Engineer: The target is death-associated inhibitor of apoptosis 2-like from Protostomia, possibly just one domain of it, and the binder is an antibody Fv.

Target sequence: MILLEKLASLEEENRALKDARSCKVCMRREAVITFLPCGHLATCQYCAPAFRRCIICRKRITAINRIVLA

Starting design: VH: QVQLQESGPGLVKPSQTLSLTCSFSGFSLSTRGQGVGWIRQPSGKGLEWLAHIWYDGSTYYNPSLKSRLTISKDTSKNQVSLKITSVTAADTAVYFCARLRGGGMGPDDWGQGTLVTVSS VL: DIQMTQSTSSLSASVGDRVTITCRASQDIDVFLSWYQQKPGKAVKLLIYYASYLKSGVPSRFSGSGSGTDYTLTISSLQQEDFATYFCLQTLEDPLTFGQGTKLEIK

Predicted complex (target, then binder):
């Protein structure tokens, strides 16, 4: 019982970490586009062009920055 | 599986306080970016957003009712509560709770709703 | 407040029809719009978010389009289970506001 609860908790944590790195629109690709000036990393490169406002905070997007993931 | 279920009194007398509870599973309000909102629908009418609360405790109240509304959460019990004071017949509706996620797509998982009737 | 208008309150159609439901915002909402399906006694379902993105598990016959103030939900080939009421919701700013709904009925 206790071991199964620990395994379930670890699986939940792993899903949360993967979700945090995912594009918030398609949920399939990694988020690599930072919206400026707000600084939120929110979308993959393919979803970003659909938006004039940050999907996290609603501030107008004046520029984007593609981050390089090592 | 995300599931939400509303519970409420069914019948409330005018001038009393309506108390509703949303019990949910499949997500936690300890998790960043999670929230729960309340929506109502009077019979044969449209949906009205009432209030929502985020994982960090921040809240929003619809200005048309805000002095009458209180939303709160109990993260350890996976519950969110809504109170509406000084109810009238205009508060008779089906009440829904729903999960919100950061990013502003709107509520994605909803409960089935609970009918509350305000009547003497 | 941003007002959402669904000009058609009721629409009759047959299985197999292509159906379009419209929603208009009182100001530009920059694709911050979602579509919902409501059936009596059942949980409301999210169909489309950000105007055009299909929620996982929703049949591909549903699609959304639009920008600015004018948005549409399309069902390409209507099925029996699609007879329901459909609502739009703007998610740009609080208070979140719904359209009044379009009931899709069997002809």
């Amino acid at each position: 019982m206790i071991l199964l609860e620990k395994l379930a908790s670890l699986e939940e944590e792993n899903r949360a970490l993967k979700d945090a790195r995912s594009c918030k629109v398609c949920m399939r690709r990694e988020a690599v586009i930072t919206f400026l000036p707000c600084g939120h990393l929110a979308t993959c490169q393919y979803c970003a062009p659909a938006f004039r406002r940050c999907i996290i905070c609603r501030k107008r997007i004046t520029a984007i920055n593609r981050i390089v993931l090592a | 599986q995300v599931q939400l279920q509303e519970s409420g009194p069914g019948l409330v007398k005018p001038s009393q306080t309506l108390s509703l509870t949303c019990s949910f599973s499949g997500f936690s309000l300890s998790t960043r970016g999670q929230g729960v909102g309340w929506i109502r629908q009077p019979s044969g009418k449209g949906l009205e957003w009432l209030a929502h609360i985020w994982y960090d405790g921040s809240t929003y109240y619809n200005p048309s009712l805000k002095s009458r509304l209180t939303i709160s959460k109990d993260t350890s019990k996976n519950q969110v509560s809504l109170k509406i004071t000084s109810v009238t017949a205009a508060d008779t509706a089906v009440y829904f709770c729903a999960r919100l996620r950061g990013g502003g797509m709107g509520p994605d998982d909803w409960g089935q709703g609970t009918l509350v009737t305000v009547s003497s | 407040d941003i007002q959402m208008t669904q000009s058609t309150s009721s629409l009759s159609a047959s299985v197999g029809d292509r159906v379009t439901i419209t929603c208009r915002a009182s100001q530009d909402i920059d694709v911050f719009l979602s579509w919902y399906q409501q059936k009596p006694g059942k949980a409301v379902k999210l169909l489309i978010y950000y105007a055009s993105y299909l929620k996982s598990g929703v049949p591909s016959r549903f699609s959304g389009s639009g920008s600015g103030t004018d948005y549409t939900l399309t069902i390409s080939s209507l099925q029996q289970e699609d007879f329901a009421t459909y609502f739009c919701l703007q998610t740009l700013e609080d208070p979140l506001t719904f359209g009044q709904g379009t009931k899709l009925e069997i002809k």

How does the design sit?

Analyst: Every structure and binding change here is a computational prediction, not an observation. Numbering runs sequentially along each chain.

The light chain makes the main contacts. Its Tyr49, Tyr50 and Tyr53 gather around the target's Val25, with Tyr49 hydrogen bonding to that residue's backbone. Light-chain Val31 rests on target Phe51, while light-chain Phe32 lies against target Arg53, Ile55 and Arg58. Light-chain Asp30 forms a salt bridge with Arg53, and the backbones of light-chain Thr91 and Leu92 hydrogen bond to Arg58.

Engineer: Is predicted binding worse or better with light-chain tyrosine 50 to serine?

Analyst: Much worse. The tyrosine in CDR-L2 covers the target's Val25, Phe51 and Ile55, and with serine there is no reliable pose. A small polar side chain probably cannot span that hydrophobic patch.

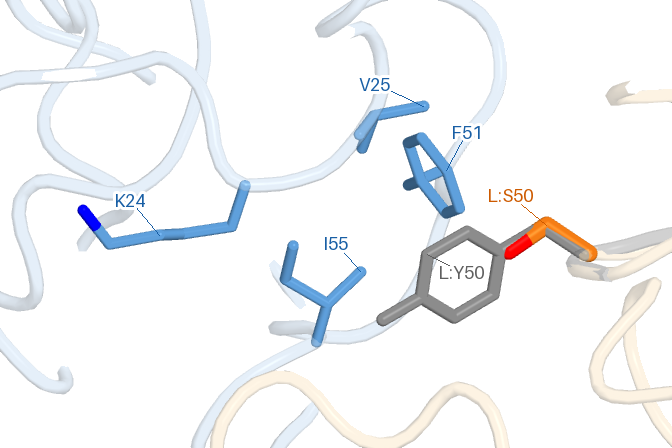
Light-chain tyrosine 50 to serine, overlaid on the earlier pose, with the old side chain gray, the new one orange and target Lys24, Val25, Phe51 and Ile55 blue. In every panel, a dashed line is a polar contact in that particular model; the text counts only contacts that most of the models share.

Engineer: What's the likely effect of light-chain aspartate 30 to tyrosine?

Analyst: Likely a large loss in binding. Tyrosine cannot keep this CDR-L1 position's salt bridge to target Arg53, and the variant's placement is uncertain. Losing the negative charge is a plausible cause.

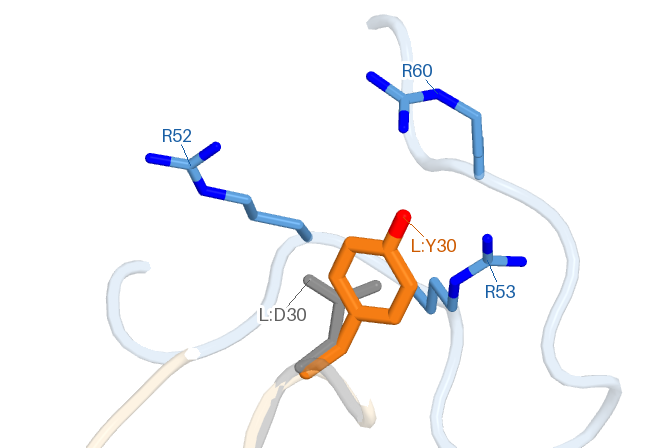
Light-chain aspartate 30 to tyrosine, overlaid on the earlier pose near target Arg52, Arg53 and Arg60.

Engineer: Does light-chain threonine 91 to glutamate make the association less stable?

Analyst: No, predicted stability is about the same, so the baseline stays. The pose changes, and this CDR-L3 residue's backbone hydrogen bond moves from target Arg58 to Arg53. Despite the nearby arginines, the new acid forms no salt bridge.

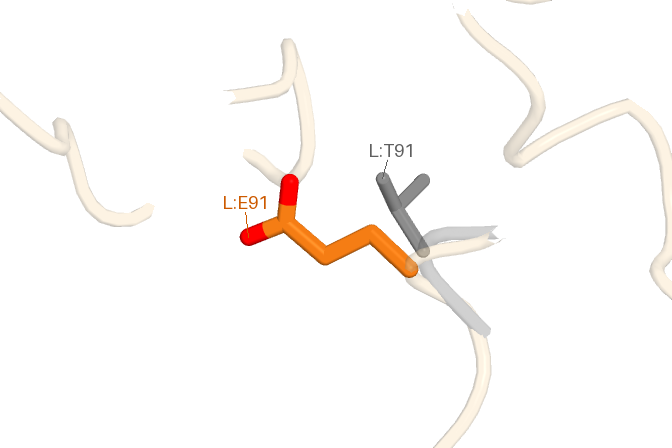
Light-chain threonine 91 to glutamate, with the old binder overlaid on the new pose and no target residue near enough to draw.

Engineer: Does light-chain threonine 91 to tryptophan weaken or strengthen the association?

Analyst: It is predicted to weaken it. Threonine reaches target Arg58 through its backbone, and the tryptophan variant has no dependable pose. The bulky ring may crowd the loop.

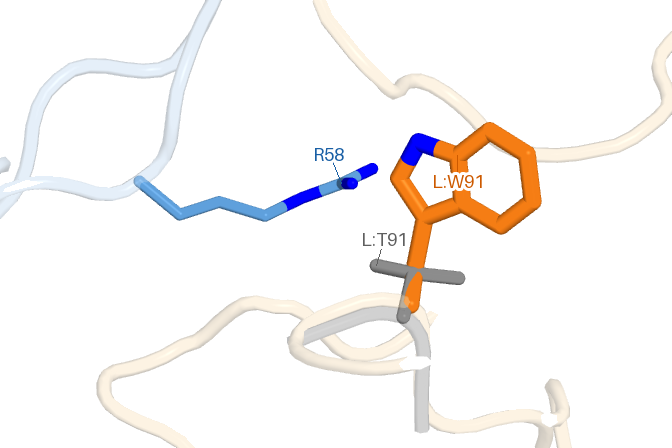
Light-chain threonine 91 to tryptophan, with target Arg58.

Engineer: Is binding expected to be worse or better with light-chain valine 31 to histidine?

Analyst: Far worse. Valine in CDR-L1 makes a compact nonpolar contact with target Phe51, which a larger, more polar ring may fit poorly. The model cannot place this variant with confidence, so that is only an inference.

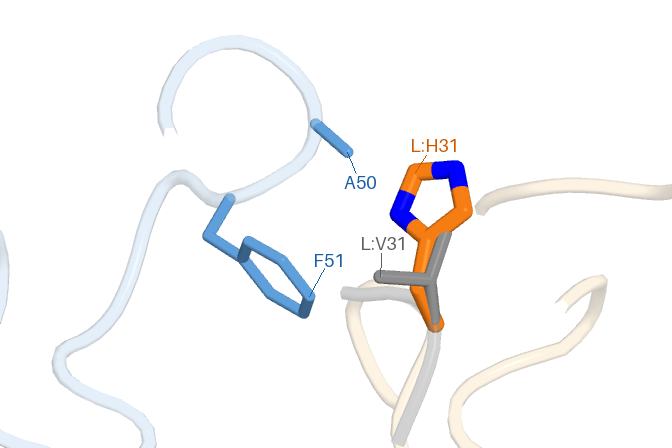
Light-chain valine 31 to histidine, overlaid on the earlier pose beside target Ala50 and Phe51.

Engineer: What's the likely effect of combining heavy-chain glycine 35 to alanine, heavy-chain glycine 104 to proline and light-chain tyrosine 53 to phenylalanine?

Analyst: Likely a loss in binding. In the baseline, Gly35 in CDR-H1 has no consistent target contact, Gly104 in CDR-H3 grazes target Ile55 and Arg58, and Tyr53 lies on target Val25 and Cys47. The swaps restrict the heavy-chain backbone and remove a light-chain hydroxyl, but the resulting pose is uncertain and no single swap can be blamed.

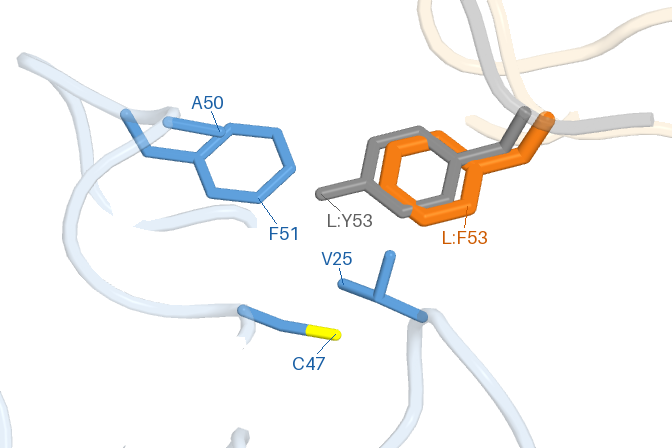
Light-chain tyrosine 53 to phenylalanine, with target Val25, Cys47, Ala50 and Phe51.

Engineer: Does light-chain leucine 92 to lysine make the association less stable?

Analyst: Yes, it is predicted to be much less stable, with no trustworthy pose. Leucine's backbone in CDR-L3 bonds to target Arg58, and lysine brings a positive charge near that residue and Arg53. Repulsion may be responsible.

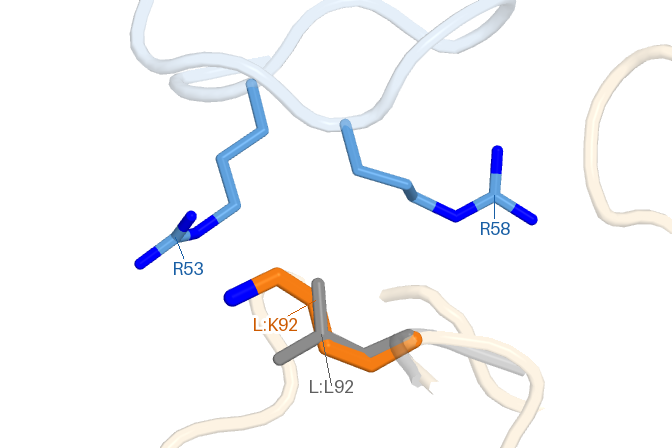
Light-chain leucine 92 to lysine, overlaid on the earlier pose near target Arg53 and Arg58.

Engineer: Do heavy-chain glycine 104 to alanine, light-chain valine 31 to threonine and light-chain tyrosine 50 to tryptophan together weaken or strengthen the association?

Analyst: They weaken it in the prediction. Threonine adds a hydroxyl where valine meets target Phe51, tryptophan enlarges the ring over target Val25, Phe51 and Ile55, and alanine adds a methyl near target Arg58. No clear pose emerges, and their effects cannot be separated.

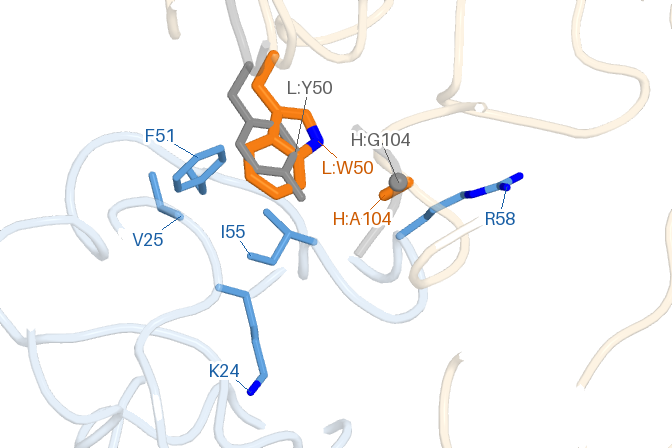
Light-chain tyrosine 50 to tryptophan and heavy-chain glycine 104 to alanine, with target Lys24, Val25, Phe51, Ile55 and Arg58.

Engineer: Is predicted binding worse or better with heavy-chain tryptophan 54 to arginine, heavy-chain glycine 104 to asparagine and light-chain aspartate 30 to glutamate?

Analyst: Better, and all three swaps enter the baseline. Where glycine only brushed the target, Asn104 hydrogen bonds to the backbones of Ile55 and Ile56, and both bonds to and leans on Arg58. The longer Glu30 keeps the salt bridge to target Arg53, adds one to Arg60 and touches Arg52. Position 54 in CDR-H2 has no lasting target contact before or after. The new polar contacts could explain the gain, but this trial isolates none of the swaps.

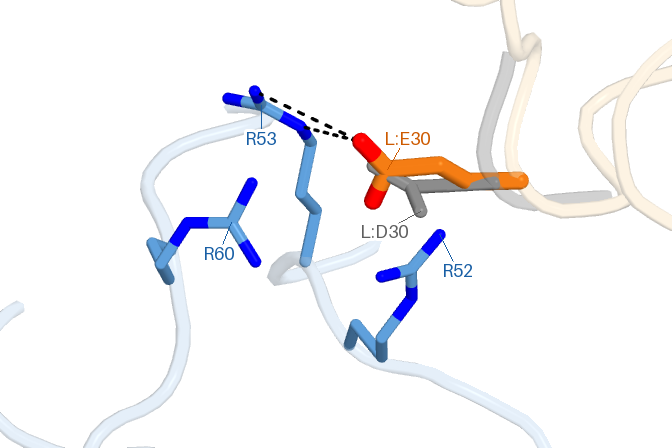
Light-chain aspartate 30 to glutamate, with target Arg52, Arg53 and Arg60.

Engineer: What's the likely effect of light-chain phenylalanine 32 to leucine?

Analyst: Likely a large loss in binding. In the current baseline this CDR-L1 ring sits against target Phe51, Arg53 and Ile55, whereas leucine holds no stable contact. Hydrophobicity alone seems insufficient, and the ring's reach and flat face probably matter.

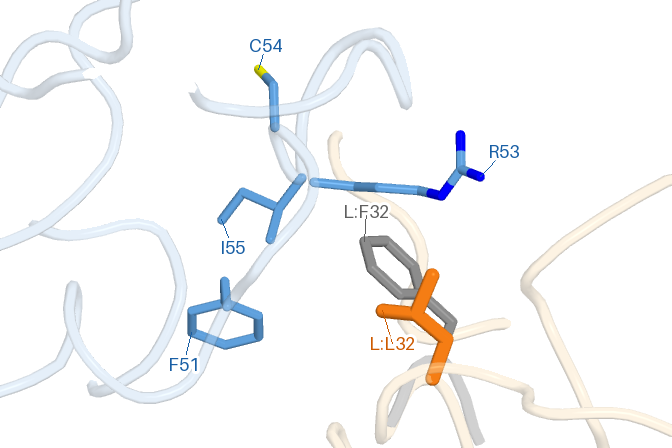
Light-chain phenylalanine 32 to leucine, with target Phe51, Arg53, Cys54 and Ile55.

Engineer: Does heavy-chain glycine 102 to tyrosine make the association less stable?

Analyst: No, it is predicted to become more stable, and Tyr102 joins the baseline. Glycine in CDR-H3 hardly reaches target Ile56, while tyrosine settles against it, probably burying more nonpolar surface.

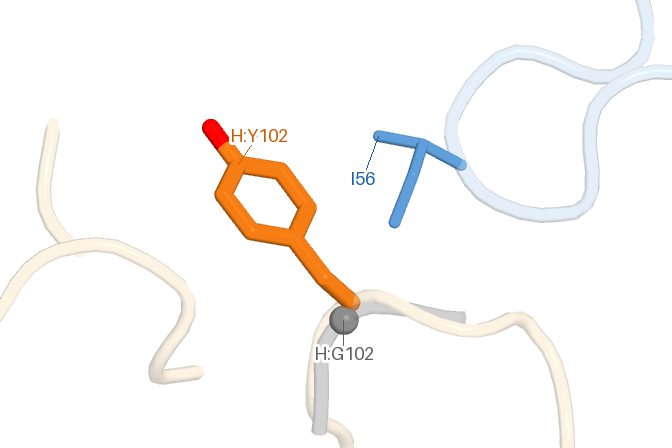
Heavy-chain glycine 102 to tyrosine, with target Ile56.

Engineer: Does heavy-chain asparagine 104 to proline weaken or strengthen the association?

Analyst: It is expected to weaken it. Proline still touches target Ile55 and Arg58, but the hydrogen bonds to Ile55, Ile56 and Arg58 disappear. It has neither a side-chain amide nor a backbone NH, which suggests that those bonds help at this position.

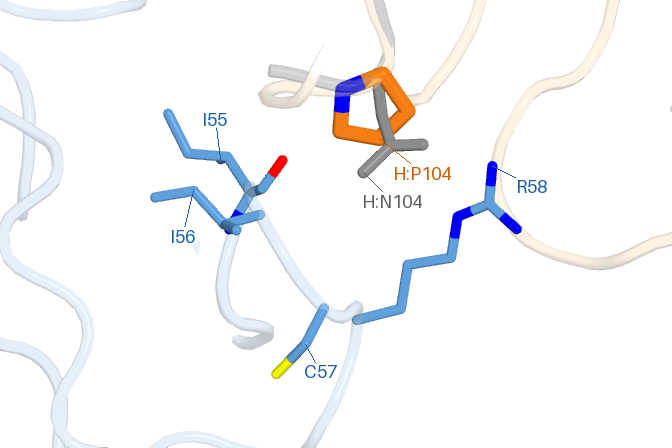
Heavy-chain asparagine 104 to proline, with target Ile55, Ile56, Cys57 and Arg58.

Engineer: Is modelled binding worse or better with heavy-chain tyrosine 102 to leucine, heavy-chain asparagine 104 to tyrosine and light-chain leucine 92 to phenylalanine?

Analyst: Neither; it is about the same, and the baseline stands. Leu102 keeps the contact with target Ile56. Tyr104 trades asparagine's bonding network for a backbone-to-backbone bond with target Ile55 and packing along Ile56, Cys57 and Arg58. Phe92 gives up the bond to Arg58 and rests on Arg53, while light-chain Phe32 picks up Arg58. Gains and losses may cancel, so no swap is shown to be neutral alone.

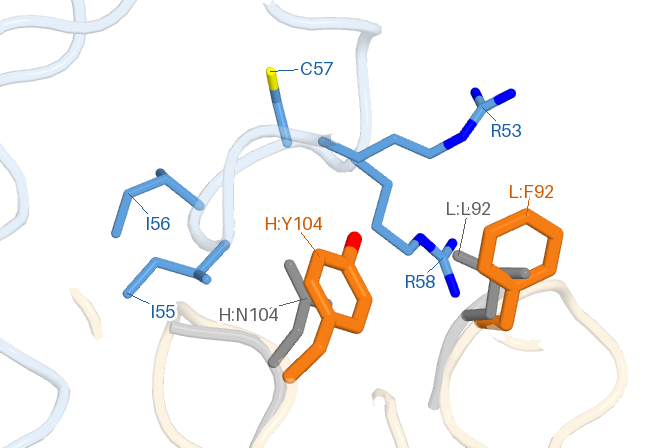
Heavy-chain asparagine 104 to tyrosine and light-chain leucine 92 to phenylalanine, with target Arg53, Ile55, Ile56, Cys57 and Arg58.

Engineer: What's the likely effect of light-chain leucine 92 to tryptophan?

Analyst: Likely a large loss in binding. Tryptophan retains the backbone bond to target Arg58 and adds contact with Arg53, but heavy-chain Asn104 no longer packs against Arg58. So large a ring may disturb the arginines, though the contacts hardly explain a drop this big.

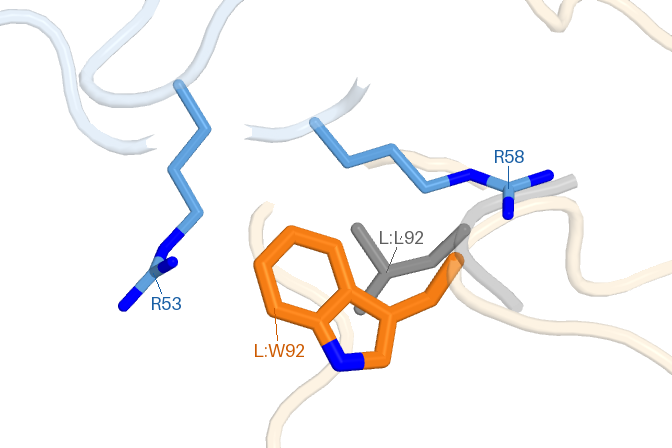
Light-chain leucine 92 to tryptophan, with target Arg53 and Arg58.

Engineer: Does light-chain leucine 92 to glycine make the association less stable?

Analyst: No, the predicted association becomes more stable, and Gly92 is carried forward. The backbone hydrogen bond switches from target Arg58 to Arg53. Removing the side chain may give the loop room and flexibility to fit around both.

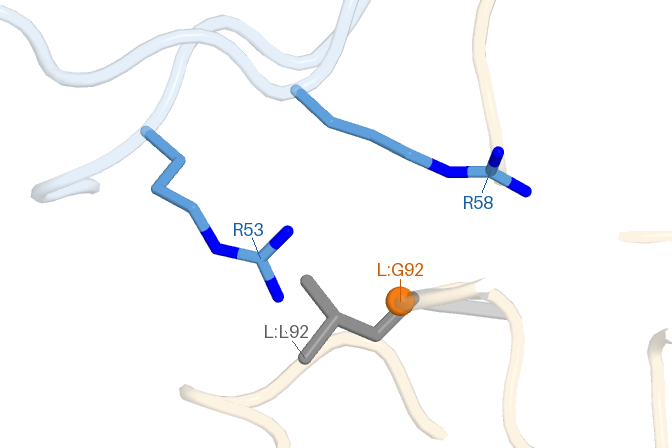
Light-chain leucine 92 to glycine, with target Arg53 and Arg58.

Engineer: Which design is best overall?

Analyst: That last one, with heavy-chain Arg54, Tyr102 and Asn104 and light-chain Glu30 and Gly92. It is predicted to bind far better than the start, with a confidently modelled interface. Here Tyr102 also touches target Lys24, and light-chain Asp94 forms a salt bridge with target Arg58. Glu30 pairs with Arg53 but no longer with Arg60.

Final design: VH: QVQLQESGPGLVKPSQTLSLTCSFSGFSLSTRGQGVGWIRQPSGKGLEWLAHIRYDGSTYYNPSLKSRLTISKDTSKNQVSLKITSVTAADTAVYFCARLRYGNMGPDDWGQGTLVTVSS VL: DIQMTQSTSSLSASVGDRVTITCRASQDIEVFLSWYQQKPGKAVKLLIYYASYLKSGVPSRFSGSGSGTDYTLTISSLQQEDFATYFCLQTGEDPLTFGQGTKLEIK

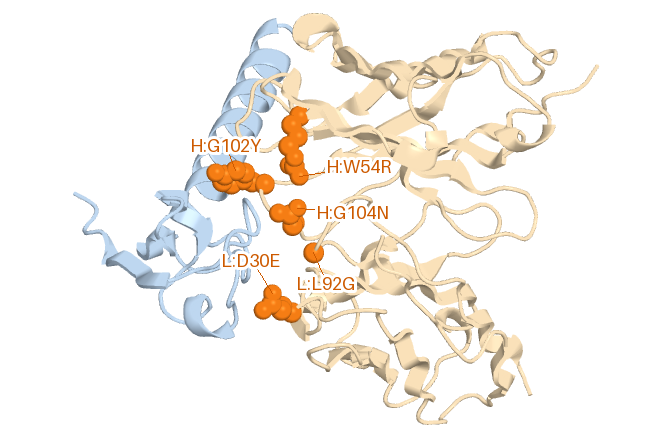
The whole final complex, with the target pale blue, the binder pale orange and the side chains that differ from the start as orange spheres.

Engineer: So what does this target want from a binder?

Analyst: The predictions favor covering its Val25, Phe51 and Ile55 with light-chain aromatics, especially Tyr50 and Phe32, alongside Tyr49, Tyr53 and a compact Val31. For its Arg53 and Arg58, they favor an acid at light-chain 30 and backbone hydrogen bonds from CDR-L3, with glycine at 92 and Asp94 nearby. On the heavy chain, they favor a side chain at 102 that covers target Ile56, such as tyrosine, and a hydrogen-bonding residue at 104, such as asparagine.

They argue against serine at light-chain 50, leucine at 32, histidine at 31, tyrosine in place of the acid at 30, tryptophan at 91 or 92, lysine at 92, and proline at heavy-chain 104.